Mutating a nanobody against a Mucilaginibacter DUF3347 protein

The target was a DUF3347 domain-containing protein from Mucilaginibacter: MLKNKTILFALLVTLCTLNLRAQNHGSKNNIDTLVNSYMAIKSALIANNGTAAHYKANEMFNILKSQPDKGLSKDQRKVLIDYIDRLLDDGRLINESTDADEQRVHFATLSKNMYHLLKGLKANTYPIYEQYCPMKKTYWLSKKKVIENPYYNDYSKMLNCGNVTETLAPAK

The starting nanobody, numbered sequentially rather than by an antibody scheme, was: QVQLVESGGGLVQAEGSLRLSCLVSGDTSGANGMGWYRQAPGKQREFVARIISDKLILYADSVRGRFTISKDNSKKTLYLQMGSLQPEDTAVYYCRLGKGKDYWGQGTQVTVSS

Structure prediction before any mutation:
Amino acid sequence: MLKNKTILFALLVTLCTLNLRAQNHGSKNNIDTLVNSYMAIKSALIANNGTAAHYKANEMFNILKSQPDKGLSKDQRKVLIDYIDRLLDDGRLINESTDADEQRVHFATLSKNMYHLLKGLKANTYPIYEQYCPMKKTYWLSKKKVIENPYYNDYSKMLNCGNVTETLAPAK
Amino acid sequence: QVQLVESGGGLVQAEGSLRLSCLVSGDTSGANGMGWYRQAPGKQREFVARIISDKLILYADSVRGRFTISKDNSKKTLYLQMGSLQPEDTAVYYCRLGKGKDYWGQGTQVTVSS
Repeated sequence: MLKNKTILFALLVTLCTLNLRAQNHGSKNNIDTLVNSYMAIKSALIANNGTAAHYKANEMFNILKSQPDKGLSKDQRKVLIDYIDRLLDDGRLINESTDADEQRVHFATLSKNMYHLLKGLKANTYPIYEQYCPMKKTYWLSKKKVIENPYYNDYSKMLNCGNVTETLAPAK
Repeated sequence: QVQLVESGGGLVQAEGSLRLSCLVSGDTSGANGMGWYRQAPGKQREFVARIISDKLILYADSVRGRFTISKDNSKKTLYLQMGSLQPEDTAVYYCRLGKGKDYWGQGTQVTVSS
């Protein structure tokens, strides 16, 4: 009978540890969701599709208004506090237009603010590349080293204008 | 155009309470959220609290648990309920709204005596 109580106690401890790990994994998805929403706006601009960028910016705006701070440490929350209003403003300005050239002006600002957020959070789980085009003098972020420039209307000629200027390494 | 007018400041003894109000006028559609900042003499303006949505309310560590931010959309008013006030809470308190640019009120003085 003592062996049954020992086995039950060990099983309870094991279940508690599994639950803690599952909760920690869920918290990383909020930053990935935000990053993915940024990348969706970029993809719309690469395709020169201002209507798609308008809708994707609204999605990012709504993600920012949800619980983006879930699972962040105290220091990471301070970084979010510093940039959340700027990111909300950038998302709104892109959403208020369907003209891709107007949207690109605000996308440049969004890209700088997103870079600073991600660099301060140090919470990305895969490499994120800061990219720069000297001709446009503008930055953007990518999950891939391959250059797909979001700032040109005639994307077939200048899609490859750019280079990687920094890698935001994944958290260890 | 957006205008912000703070009220409710004053002199209060330590451990006392105050409720600040910020009346908002103008078109606030598309606003990013509202918040409170404060500036003590000789210091830079610092963040106090921000309400972005029902699910996202942020506080400075120095006021967490003592201050509560809320809003009443029908009255177009942002509130800061301040409890357990200490002399270091003495400052000019500013209401802020983000929409394209930052809109600031003129501020309301809060003075906490020992």

Nothing here was measured in a lab; both the structures and the effects on binding were computed.

Round 1 tried Arg50Gly + Leu56Trp in CDR2, and predicted binding was greatly reduced. The binder's Arg50 had formed a salt bridge with target Asp85 and a hydrogen bond to the backbone of target Ile81, while Leu56 lay against the target's Pro68 and Asp69. Glycine removed a charged side chain and tryptophan added bulk, but the variant could not be placed reliably, and either mutation could have been responsible. The starting design remained the baseline.

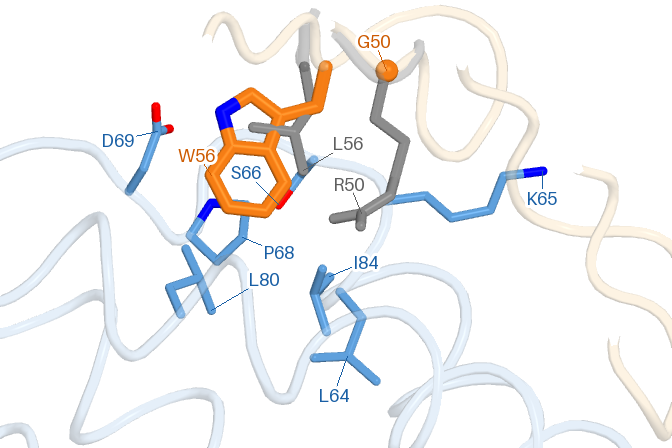
Arg50Gly + Leu56Trp overlaid on the baseline pose near target Pro68, Asp69 and Ile84, with old side chains gray, new ones orange and target residues blue. The close-ups each come from a single predicted structure, whose polar contacts are dashed; the text follows the consensus of the predictions, so the two can differ.

In round 2, Arg50Thr alone was predicted to bind far worse. No dependable binding pose emerged. Threonine is short and neutral and cannot reproduce the salt bridge to target Asp85, so this baseline probably relied heavily on the arginine's contacts.

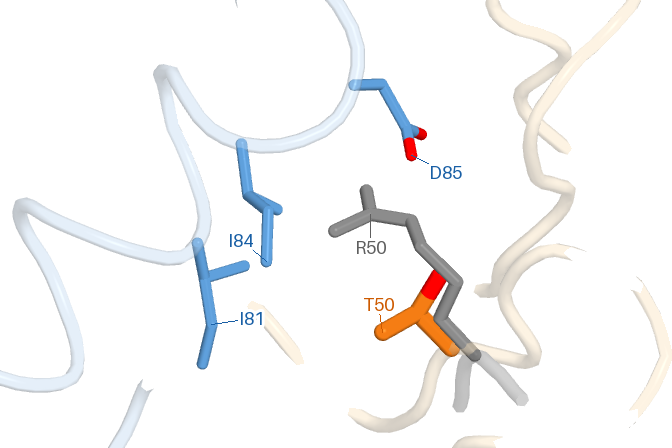
Arg50Thr with target Ile81, Ile84 and Asp85.

Round 3 made Lys99Arg + Gly100Ser in CDR3, which reduced predicted binding. Both original residues had only grazed target Arg92, with Gly100 also brushing target Asp89. The new pose was uncertain, and such faint contacts did not explain the loss.

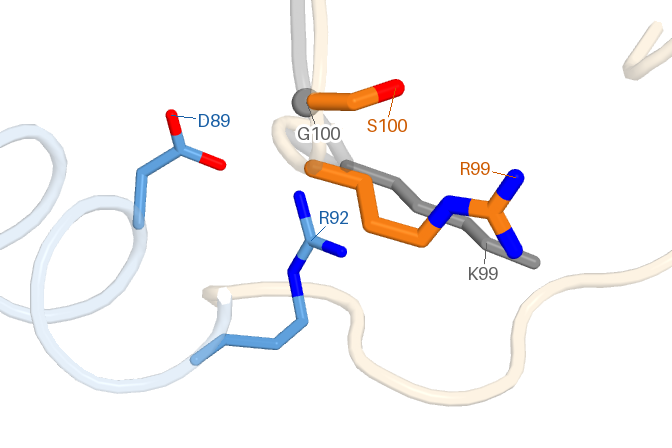
Lys99Arg + Gly100Ser overlaid on the baseline pose beside target Asp89 and Arg92.

Round 4 made Gly98Arg + Lys99Trp, which improved predicted binding. Gly98 had lacked a lasting contact, whereas Arg98 formed a salt bridge with target Asp89, despite lying near the target's positive Arg86. Trp99 rested against target Arg92, plausibly because a broad, neutral ring suits an arginine neighbor better than lysine does. The binder's Asn32 also gained contact with target Phe61. The two mutations were not tested separately, and both entered the baseline.

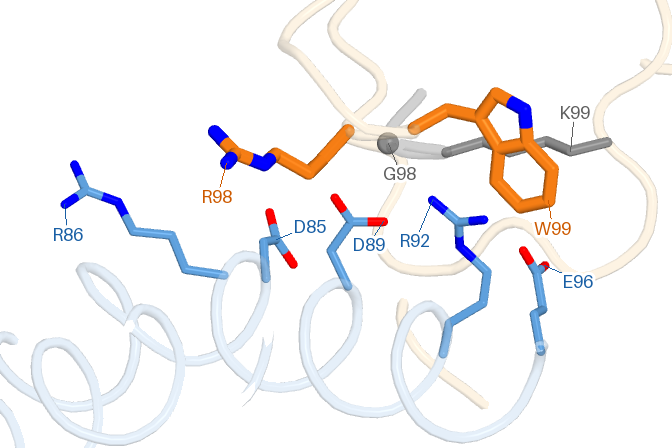
Gly98Arg + Lys99Trp with target Arg86, Asp89 and Arg92.

With Leu58Ile + Gly100Leu in round 5, the nanobody was predicted to bind much worse. Leu58 in CDR2 had sat against target Ile81, and the Gly100 backbone had by then acquired a hydrogen bond to target Asp89. The variant had no trustworthy pose. Branching nearer the backbone at 58 may have spoiled the fit, or a side chain at 100 may have distorted CDR3.

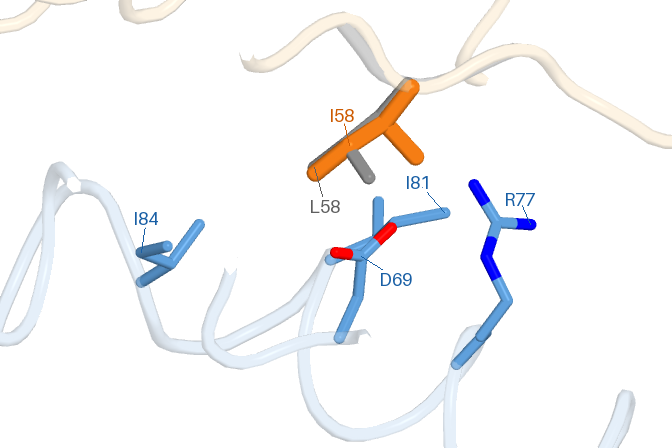
Leu58Ile overlaid on the baseline pose near target Asp69, Arg77 and Ile81.

Round 6 tested Ile57Met + Leu58Thr, and predicted binding was reduced. Ile57 had made no consistent contact, so the likelier cause was putting a smaller, polar residue in place of the leucine that met target Ile81. The complex was too uncertain to confirm this.

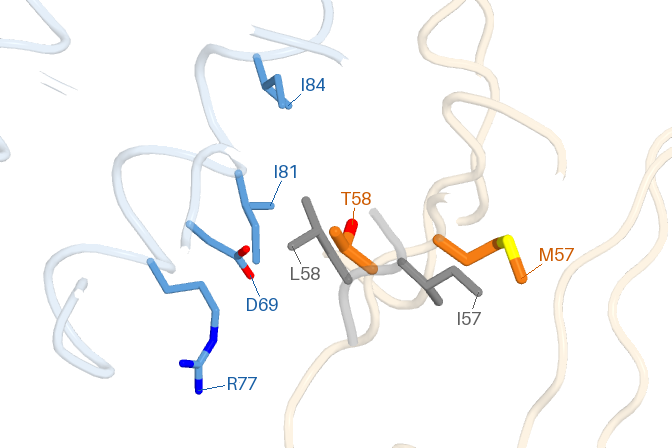
Ile57Met + Leu58Thr with target Asp69, Arg77 and Ile81.

Ile52Arg + Leu58Ser, in round 7, sharply reduced predicted binding. The two original CDR2 residues had covered a hydrophobic stretch of target helix, Ile52 meeting Ile84 and Leu88, and Leu58 meeting Ile81. A charge and a small hydroxyl would be poor partners for that surface, although no reliable pose showed where they went.

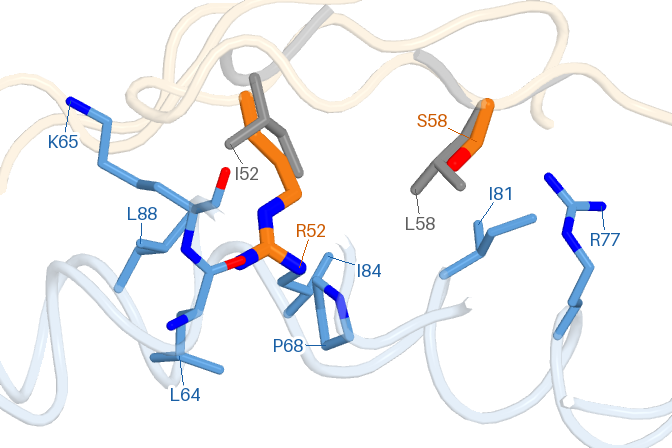
Ile52Arg + Leu58Ser overlaid on the baseline pose near target Ile81, Ile84 and Leu88.

Round 8 introduced Ile52Met + Ile57Leu, and this variant was predicted to bind far worse. Its placement was unresolved even though both residues stayed hydrophobic. Of the pair, only Ile52 had steadily touched the target, suggesting that shape also mattered against target Ile84 and Leu88.

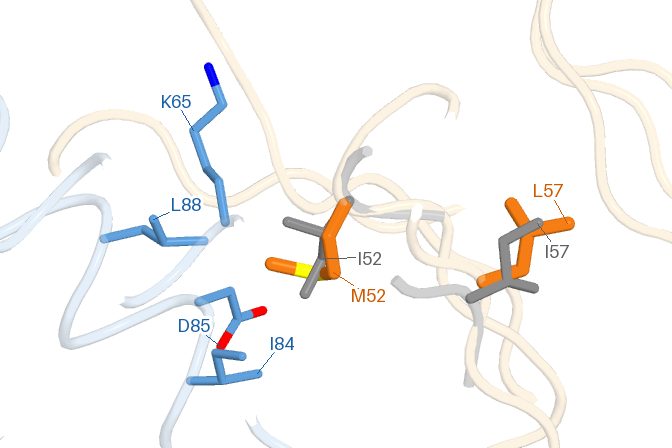
Ile52Met + Ile57Leu with target Lys65, Ile84 and Leu88.

In round 9, Arg50Ser + Arg96Gln left predicted binding greatly reduced. Arg50 and CDR3's Arg96 had each formed a salt bridge with target Asp85. Neutral replacements took away both partners of that carboxylate, which may be why no convincing pose was found.

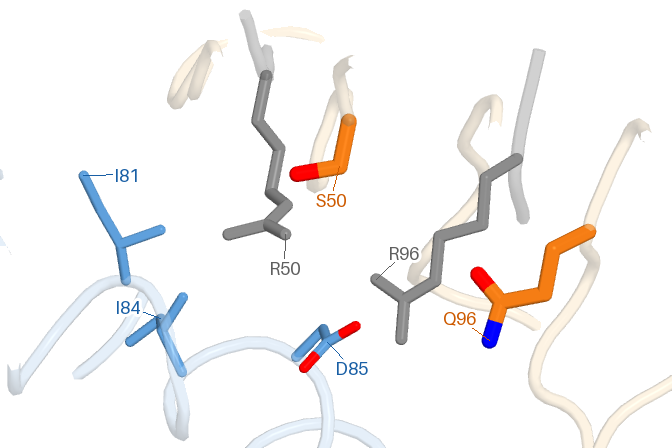
Arg50Ser + Arg96Gln with target Ile81, Ile84 and Asp85.

Round 10 tried Asp54Ala in CDR2, and predicted binding improved. Neither side chain made a persistent contact, and the binder's framework Asp61 stopped packing against target Lys74, so the contacts did not account for the gain. Ala54 was carried forward.

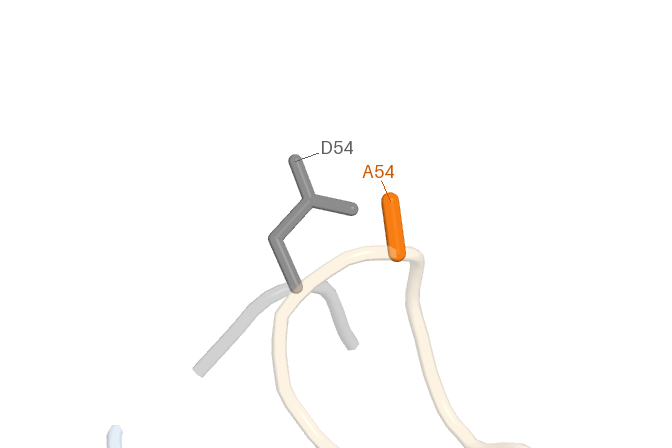
Asp54Ala, with no target residue near enough to be drawn.

Round 11 combined Arg50Thr + Leu56Phe, and the result was predicted to bind better. Thr50 only skimmed target Asp85, giving up the arginine's salt bridge and hydrogen bond, and the binder's Tyr59 lost a backbone hydrogen bond to target Arg77. However, where Leu56 had touched target Lys65 and Pro68, Phe56 also reached Gln67 and Asp69, spreading along the target's loop.

The same Arg50Thr mutation had been very costly in round 2. The aromatic contact may have compensated, but the baseline had also gained Arg98, Trp99 and Ala54, which could have made Arg50 dispensable. Both mutations were kept.

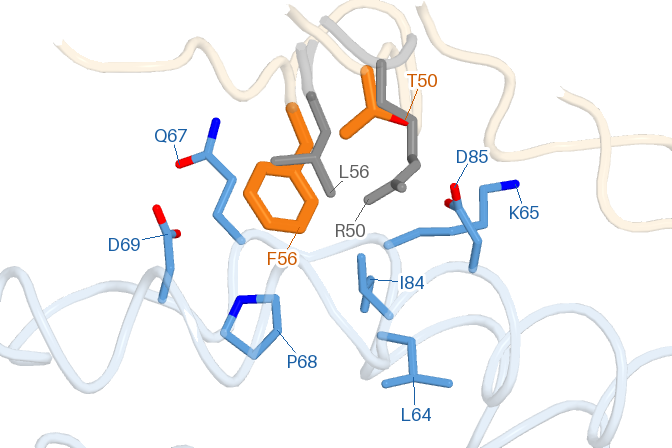
Arg50Thr + Leu56Phe with target Lys65, Gln67, Pro68, Asp69 and Asp85.

Ser53Thr + Ile57Gln followed in round 12 and improved predicted binding. Thr53, with its extra methyl group, settled against target Lys65, which serine had hardly reached. Position 57 still had no steady contact. Nearby, Thr50 gained a hydrogen bond to target Asp85, Phe56 reached target Ile84, and Leu58 reached target Asp69, suggesting that CDR2 sat more snugly overall. This became the baseline.

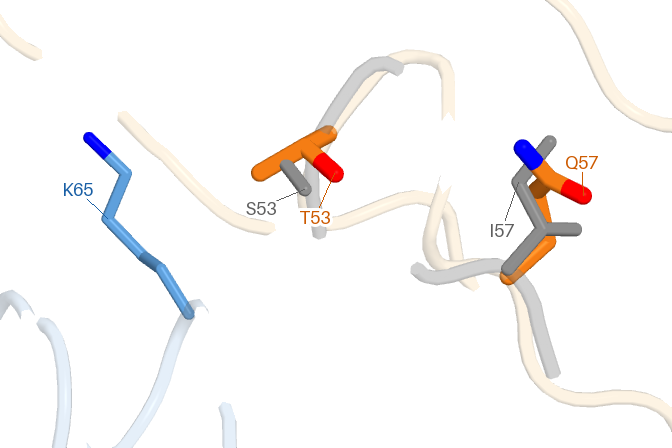
Ser53Thr + Ile57Gln with target Lys65.

For round 13 the mutations were Ile52Val + Leu58Asn, and predicted binding was strongly reduced. Ile52 had contacted target Lys65, Ile84 and Leu88, while Leu58 had contacted target Asp69 and Ile81. The variant could not be positioned with confidence. Shortening one side chain and making the other polar probably left too little hydrophobic contact.

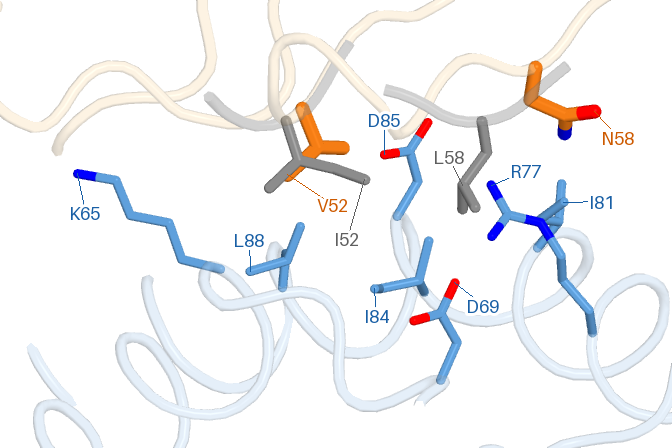
Ile52Val + Leu58Asn with target Lys65, Asp69, Ile81, Ile84 and Leu88.

Round 14 paired Asn32Gly + Thr50Ile, giving a design predicted to bind better. In CDR1, Asn32 had leaned on target Phe61, whereas Gly32 only brushed Phe61 and Leu88. Ile50 traded the hydrogen bond to target Asp85 for packing against that residue, and Leu58 gained contact with target Arg77. Isoleucine may have filled the space better, though the contacts gave no clear explanation. Both mutations joined the baseline.

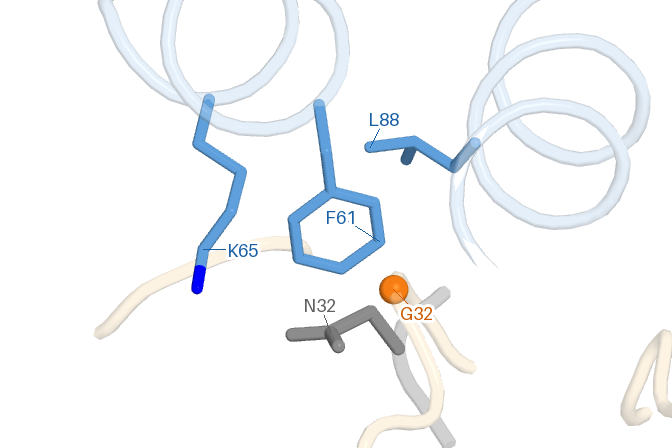
Asn32Gly with target Phe61, Lys65 and Leu88.

Gly30Arg + Gly32Ser, in round 15, left predicted binding essentially unchanged. Both CDR1 glycines had made only glancing contacts. Arg30 lay against target Arg92, hydrogen bonded to target Asn95 and formed a salt bridge with target Glu96, while Ser32 met target Leu88. The cost of ordering and desolvating a long, charged side chain may have offset these additions. Neither mutation was kept.

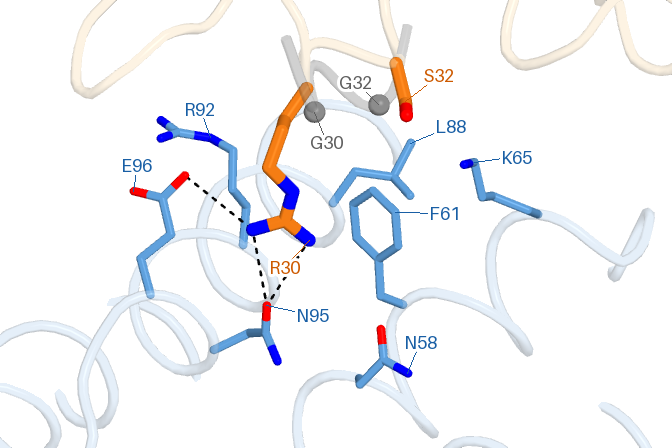
Gly30Arg + Gly32Ser with target Leu88, Arg92, Asn95 and Glu96.

Round 16 tested Leu58Ile + Gly100Ile, which was predicted to bind far worse. Leu58 had been nestled against target Asp69, Arg77 and Ile81, and the Gly100 backbone had hydrogen bonded to target Asp89. As in round 5, no credible pose emerged, and either altered packing at 58 or a strained loop at 100 could have been the cause.

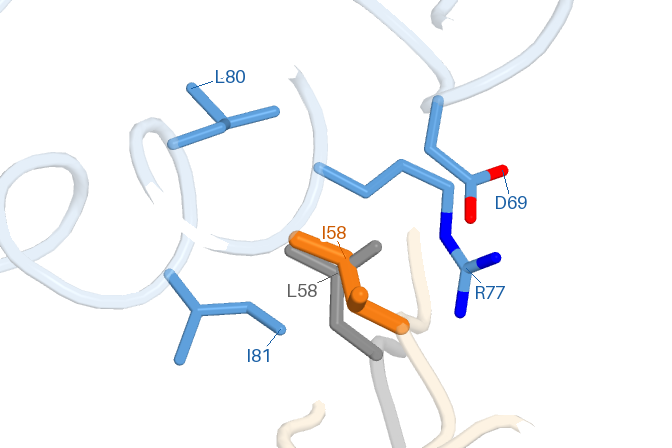
Leu58Ile with target Asp69, Arg77, Leu80 and Ile81.

The best design overall came from round 14 and was predicted to bind far better than the start, with a confidently modelled interface. It carried Asn32Gly + Arg50Ile + Ser53Thr + Asp54Ala + Leu56Phe + Ile57Gln + Gly98Arg + Lys99Trp.

Its sequence was: QVQLVESGGGLVQAEGSLRLSCLVSGDTSGAGGMGWYRQAPGKQREFVAIIITAKFQLYADSVRGRFTISKDNSKKTLYLQMGSLQPEDTAVYYCRLRWGKDYWGQGTQVTVSS

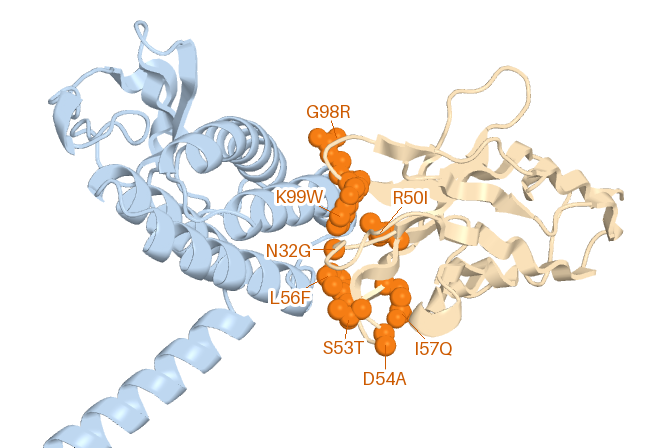
The final complex, with the target pale blue, the nanobody pale orange and side chains that differ from the start as orange spheres.

For this target, the predictions favored a largely hydrophobic CDR2 face. Ile52 covered target Ile84 and Leu88, Leu58 and framework Phe47 covered target Ile81, the aromatic Phe56 lay along the target's Gln67 to Asp69 loop, and a small Thr53 met target Lys65. In CDR3 they favored positive residues facing the target's acids, Arg96 for Asp85 and Arg98 for Asp89, together with an aromatic Trp99 against target Arg92 and Gly100 offering its backbone to target Asp89. Alanine was preferred to aspartate at binder position 54, without an evident contact.

The predictions argued against replacing the binder's Ile52, Leu58 or Gly100, even with similar residues, although each was only changed alongside another mutation. They also disfavored removing both positive partners of target Asp85. Binder position 50 depended on context: losing arginine was costly early on, and threonine or isoleucine was favored only in designs with additional contacts elsewhere.